Side-chain changes in a minibinder against a PadR family regulator

The site posed a problem of mixed chemistry: a largely helical surface on which leucine, valine and tryptophan lay among glycines, polar amides and charges of both signs. A binder had to cover the nonpolar parts while leaving the polar groups either paired or open to water. The target was a PadR family transcriptional regulator from Micrococcales, possibly a single domain of it, and the binder was a 63-residue minibinder.

Target sequence: MSRTSKTRYAVLGMLTHGPMTGYRLREEINGSVGHFWRESFGQLYPTLAQLEDEGLVRRTGTTRSDPFELTDAGRGALRTWLAGEAESLTPERNELLLQLFFGREAPPGVLQGHLRRHWEALEQARSRYAALEQLVLAQDSPDRTYWLITVRHGIALVDATLAWNADASALLEEDLP

Starting binder sequence: DKEKIIKALKKMLDDMKKNKKTSPELIDKLRDLIKAAESGEYSSRETLFAAMRLFGEADKEQQ

Computed backbone of the complex, before any changes:
Amino acid sequence: MSRTSKTRYAVLGMLTHGPMTGYRLREEINGSVGHFWRESFGQLYPTLAQLEDEGLVRRTGTTRSDPFELTDAGRGALRTWLAGEAESLTPERNELLLQLFFGREAPPGVLQGHLRRHWEALEQARSRYAALEQLVLAQDSPDRTYWLITVRHGIALVDATLAWNADASALLEEDLP
Amino acid sequence: DKEKIIKALKKMLDDMKKNKKTSPELIDKLRDLIKAAESGEYSSRETLFAAMRLFGEADKEQQ
């Protein structure tokens, strides 16, 4: 069977927290995993229809506004997926690195400006991750460890990128005539 | 721990106010989240997921 989209597993995973409408699923997925997982929500309702056809989710009532809930088969499918190796890593497309690679063609001062603005954005992201870490640590939930792993991955990436930005900025200053 | 959650959110609010690029709408949303957490309208889990949504919006606007 072709499984070219991982939207189904975001849906199944989110429904372990309780029944949700399609609208609520969109909002919860974007919020909870959005810091590491960019989801295309054009496929959300087709995915829900397919999961329902497969018996992995069901509506809790008779109307289109009624929430979906996870079935026992759906929980089993989620657990099977969790036991498997991740099939793909999203290729990274970093426009700033592309600009820096061709940086000899940049007007004077431009790359330094790009790095400074990037630093400011990273500091804001770091502050947001620090707040998220505290919020997760305050949870009394069996899920706390798993949420913390994903948040701390974000912190580690931002901290590493801050260190890189400082080094890149210093290299540009050393390269001045 | 509700007190630690509120403290973390208030610190984030202070940090966002220092950044001139932060939209007033995000600041207002964070204030509303803090109020909902203080009043008990949001549970600890609801506060976490609402913060994650808000911070996802903030990340997109800072790009």

All structures, outcomes and effects on binding here were inferred by computation, and none was measured.

In the starting model, I5, L9 and M12 of the binder's first helix lay along the target between S127 and A138. The binder's third helix set L48, F49, M52 and F55 against a surface that included target S32, L132, L135, V136 and W147. Binder R53 and D59 formed salt bridges with target E28 and R128, respectively. Each round was built on, and compared with, the best design up to that point, called the template.

Round 1. G56→V ranked higher than the starting design and became the template. The glycine, in the binder's third helix, had made no lasting contact, whereas valine rested against target G34. Nearby, binder F55 shifted from target A131 toward H35 and Y129. A target glycine leaves its backbone uncovered, and a compact nonpolar side chain probably helped by closing over that spot.

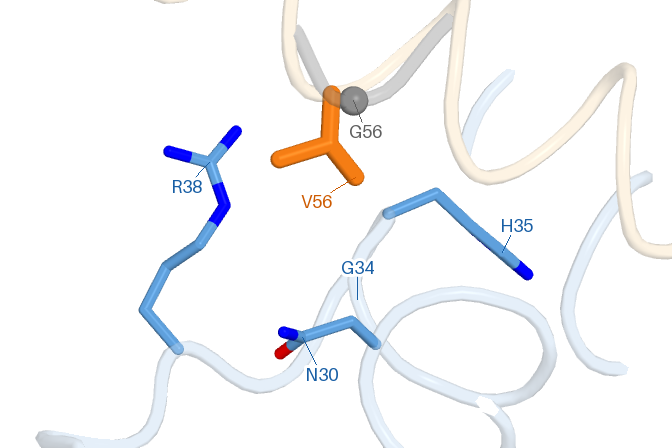
G56→V near target N30, G34, H35 and R38, with the old side chain in gray, the new one in orange and target residues in blue. Here and below, any dashes link polar atoms that lie close in one sampled model; some don't hold up in repeat predictions, and the text doesn't count them.

Round 2. With L48→V the design ranked far lower, and the template stayed as it was. Leucine had reached from the third helix into a patch formed by target L135, V136, Q139 and W147. The valine variant could not be placed reliably on the target, so it had no contacts to interpret. Valine is shorter and branches next to the backbone, and it plausibly left the patch underfilled.

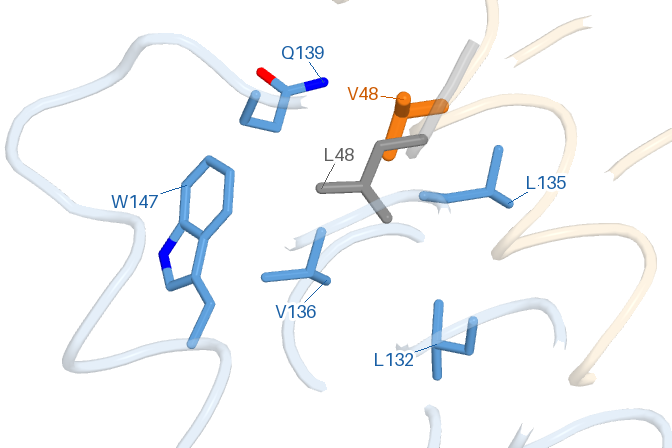
L48→V among target L132, L135, V136, Q139 and W147.

Round 3. L48→F also ranked far lower and was discarded. Again the prediction settled on no dependable arrangement to replace leucine's fit against target L135, V136, Q139 and W147. Phenylalanine is nonpolar too, but larger, flat and rigid. Since a smaller and a larger side chain both fared badly, the patch seemed to select for leucine's size and shape.

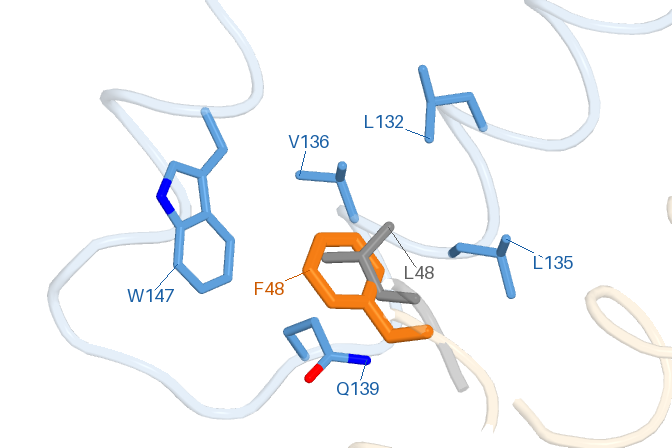
L48→F shown with target L132, L135, V136, Q139 and W147.

Round 4. S44→G left the ranking about level and was not kept. Serine, in the third helix, had hydrogen-bonded to target Q139 through both its side chain and its backbone. Glycine retained the backbone bond, and binder R45 came to rest against target H17. The hydroxyl therefore appeared dispensable, perhaps because water could satisfy the glutamine about as well.

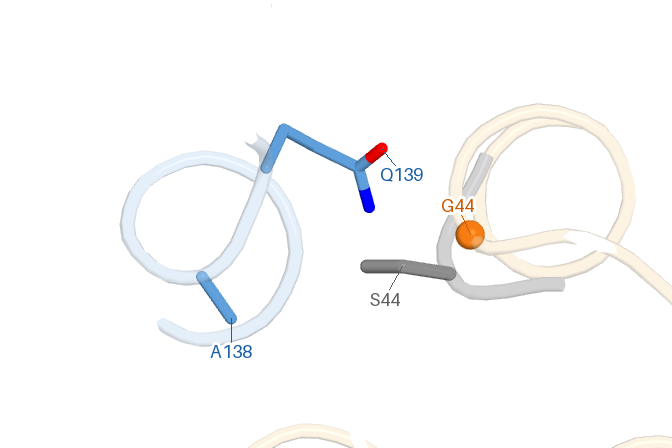
S44→G beside target A138 and Q139.

Round 5. The design carrying M52→G ranked higher and took over as the template. Methionine had lain against target G31, S32, H35 and L132, while glycine only grazed target N30, G31 and L132. However, the neighbouring binder R53 gained contact with target E27 and N30, including a hydrogen bond to the E27 backbone. Removing bulk may have let the third helix settle more favorably against the target, enough to outweigh the lost burial and glycine's usual cost in a helix.

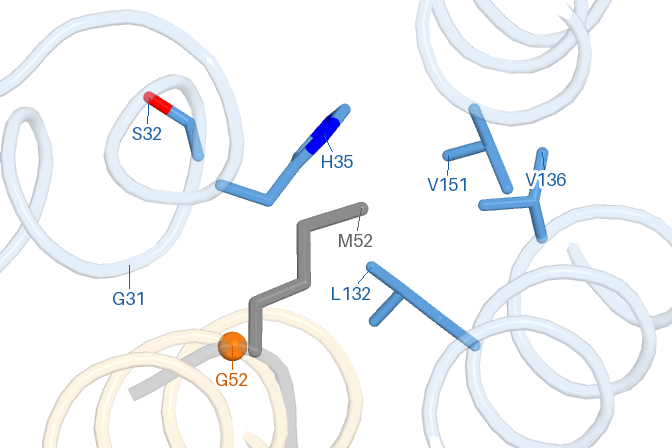
M52→G with target G31, S32, H35, L132, V136 and V151.

Round 6. D15→A ranked lower, so the aspartate stayed. From the first helix it had touched target S127 and hydrogen-bonded to it, while alanine merely brushed target Q124 and S127. A methyl group cannot pair with a serine hydroxyl, and the loss of that polar partner was the likely cost.

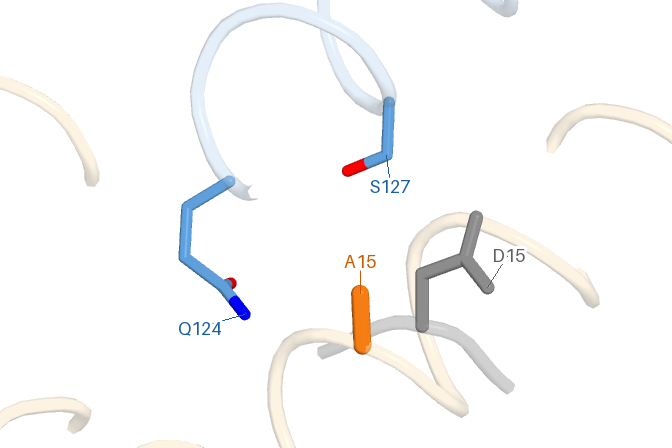
D15→A next to target Q124 and S127.

Round 7. A lower ranking followed A8→G, and the change was dropped. Alanine, also in the first helix, had sat against target L135, whereas glycine made only a faint contact with target A131. The methyl group probably supplied useful nonpolar cover, and glycine may also have loosened the helix. Unlike at binder position 52, no new contact appeared in compensation.

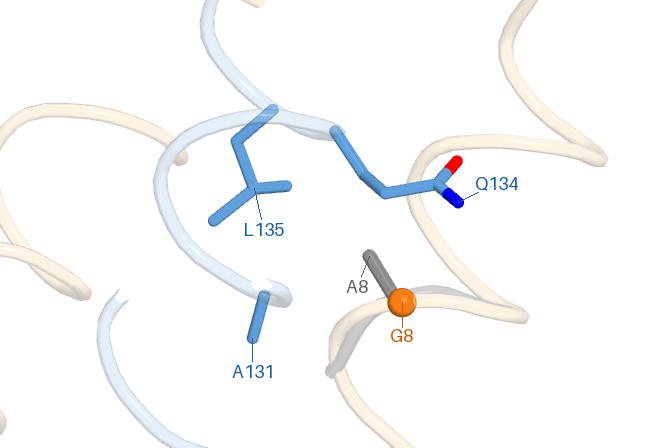
A8→G facing target A131, Q134 and L135.

Round 8. Q62→S ranked about the same as the template, which was retained. At the end of the third helix, glutamine had only skimmed target A121 and R128, and serine still skimmed R128. Binder N19 lost its hydrogen bond to target Q124, with no evident penalty. In this template, position 62 seemed too loosely engaged for its length to matter.

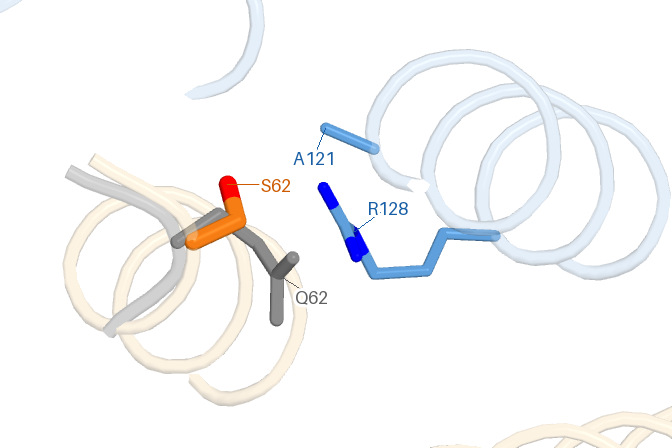
Q62→S near target A121 and R128.

Round 9. N19→D ranked neither clearly higher nor lower and was set aside. The asparagine, in a binder loop, had touched and hydrogen-bonded to target Q124, and aspartate kept the contact without the bond. Among other shifts, binder D15 gained a backbone hydrogen bond to target Q124 and binder M12 met target R128, while binder F49 left target G31. These gains and losses may simply have balanced.

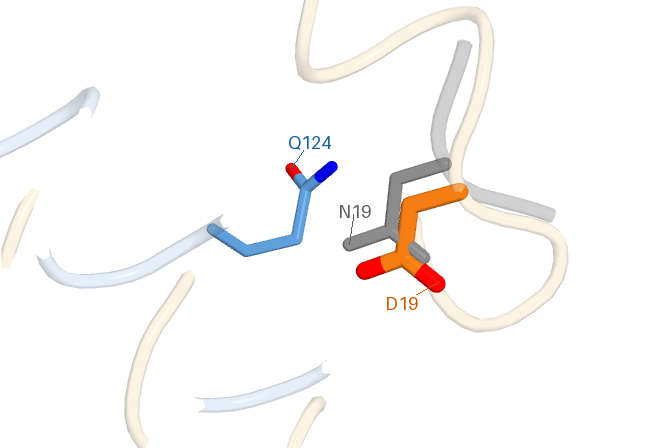
N19→D beside target Q124.

Round 10. Combined, N19→D + Q62→S still ranked about level, and neither change was adopted. Binder D19 again met target Q124 without a hydrogen bond, and binder S62 stayed at the fringe of target A121 and R128, as glutamine had. Binder R45 picked up contact with target W147. Two individually neutral changes showed no benefit from being paired.

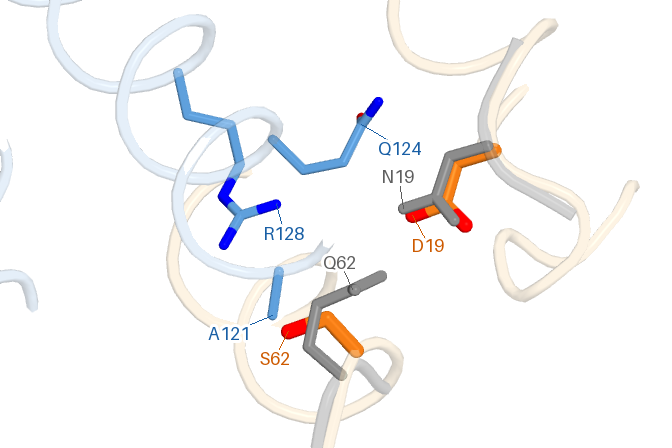
N19→D + Q62→S with target A121, Q124 and R128.

Round 11. R45→Y + V56→A ranked far lower and was rejected. Binder R45, in the third helix, had formed a salt bridge with target E28 and a backbone hydrogen bond to target Q139. Tyrosine gave up both for a neutral hydrogen bond to target E28 and contact with target W147. At binder position 56, valine had met target G34 and R38, whereas alanine hardly reached target N30 and G34. The first helix shifted too: binder I5, L9 and M12 lost target A138, L135 and A131, respectively, though other contacts formed along it. Both the lost charge pair and the thinner cover over the target glycine could have hurt, and the round did not separate them.

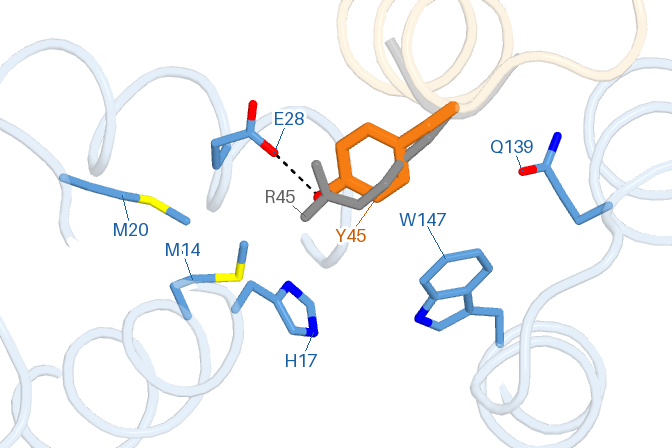
R45→Y among target M14, H17, M20, E28, Q139 and W147.

Round 12. M12→L ranked higher, giving a new template. In the preceding template, this first-helix methionine had rested only on target A131, while leucine spanned target S127, R128 and A131. Binder F55 returned to target A131 from H35 and Y129, and binder F49 lost target G31. Leucine is less flexible than methionine, and its branched tip probably fitted better between the small target side chains and the nonpolar stem of the arginine.

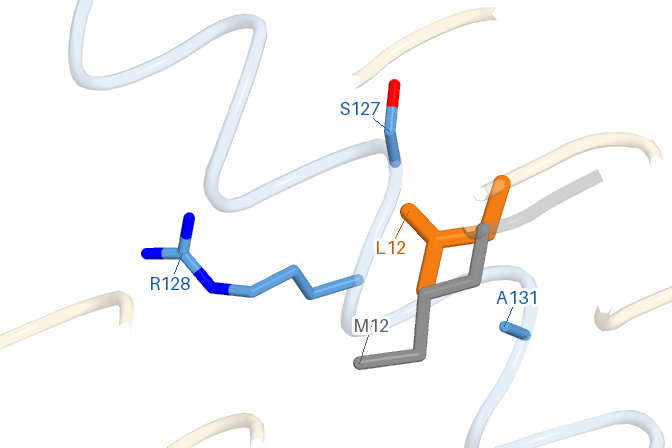
M12→L against target S127, R128 and A131.

Round 13. N19→D, tried on the new template, again ranked about the same and was left out. This time asparagine and aspartate each simply lay against target Q124, and binder Q62 gained a hydrogen bond to target R128. Adding a negative charge at unchanged length appeared to offer this loop position little, consistent with its neighbour on the target being uncharged.

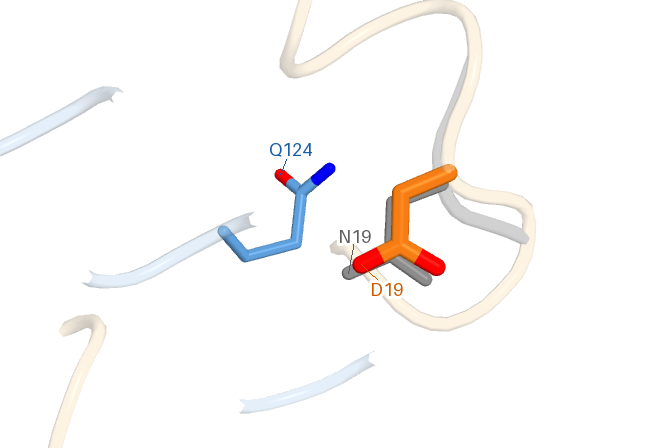
N19→D alongside target Q124.

Round 14. The reversal V56→G ranked lower, and valine was kept. Its contacts with target G34 and R38 disappeared, and glycine made no persistent ones. Binder R53 also lost target G31, and binder D59 lost its salt bridge to target R38. This agreed with round 1 and suggested that valine both covered the target surface and steadied the surrounding stretch of the third helix.

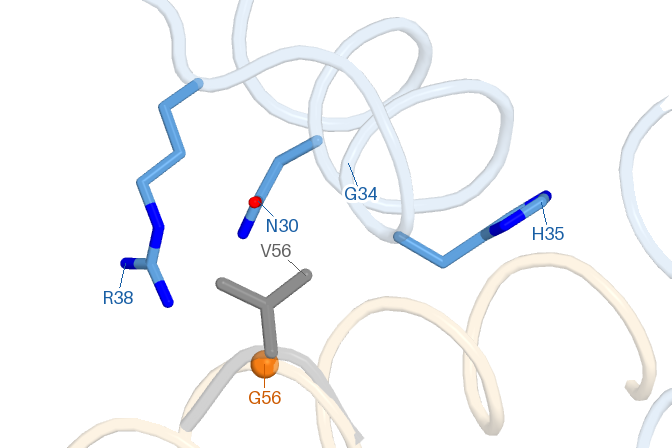
V56→G near target N30, G34, H35 and R38.

Round 15. N19→Q + K60→D ranked higher and was carried forward. Binder Q19 kept asparagine's contact with target Q124 and, being longer, added a hydrogen bond to target S127, from which binder D15 withdrew. In the third helix, binder K60 had lain just within reach of the like-charged target R38, and aspartate formed a salt bridge there. Binder K20 gained a backbone hydrogen bond to target Q124, and binder Q62 hydrogen-bonded to target Q124 and R128. Longer reach and complementary charge were both plausible causes, but neither change was tested alone.

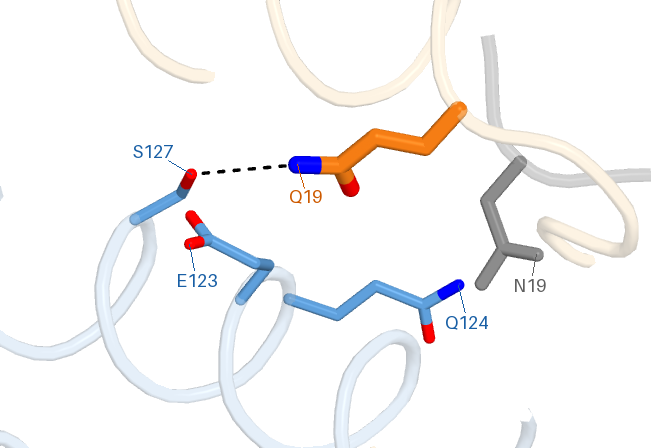
N19→Q with target E123, Q124 and S127.

Round 16. D1→G made no clear difference to the ranking, so the template stood. The binder's first residue had formed a backbone-to-backbone hydrogen bond with target A138, and glycine only lightly touched that residue. Losing the bond cost little, possibly because chain ends tend to be mobile.

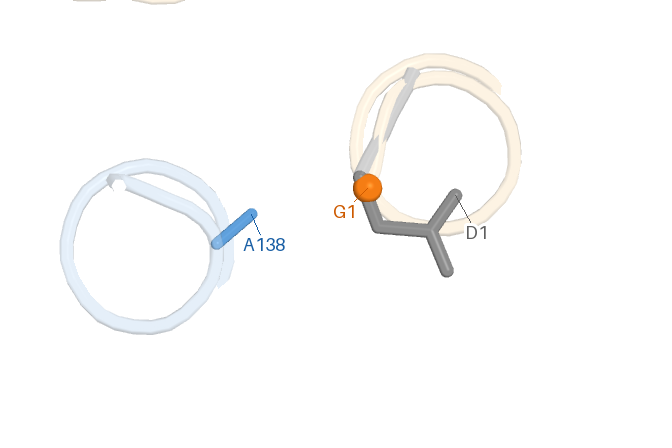
D1→G beside target A138.

The best design overall came from round 15 and carried M12→L + N19→Q + M52→G + G56→V + K60→D. It ranked far higher than the start, and its interface was predicted with confidence.

Final binder sequence: DKEKIIKALKKLLDDMKKQKKTSPELIDKLRDLIKAAESGEYSSRETLFAAGRLFVEADDEQQ

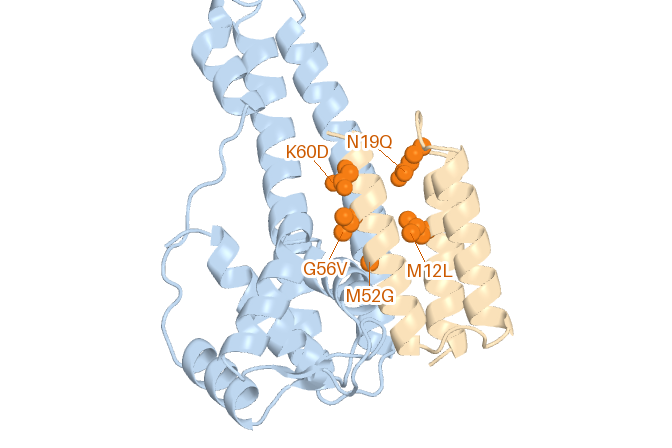
The whole final complex, with the target in pale blue, the binder in pale orange and the side chains that differ from the start as orange spheres.

For this target, the predictions favored a closely fitted nonpolar core. Binder position 48 called for leucine against target L135, V136, Q139 and W147, and tolerated neither valine nor phenylalanine. Leucine was preferred to methionine at binder position 12, and alanine to glycine at 8. Facing target G31 to G34, the favored arrangement was glycine at binder position 52 and valine at 56. Binder I5, L9, F49 and F55 completed the modelled core but were never varied.

Around that core, the predictions favored a hydrogen-bond partner for target S127, supplied first by binder D15 and later by binder Q19. The best model also matched charges, with binder R45 and R53 at target E28 and E27, binder D59 at target R38 and R128, and binder D60 at target R38. Support for R45, Q19 and D60 came only from paired changes, and R53 and D59 were untested. Binder positions 1, 44 and 62 tolerated the smaller residues tried. What the predictions argued against was resizing the leucine at 48, keeping methionine's bulk at 52, stripping the side chain from 8 or 56, and leaving target S127 without a polar partner.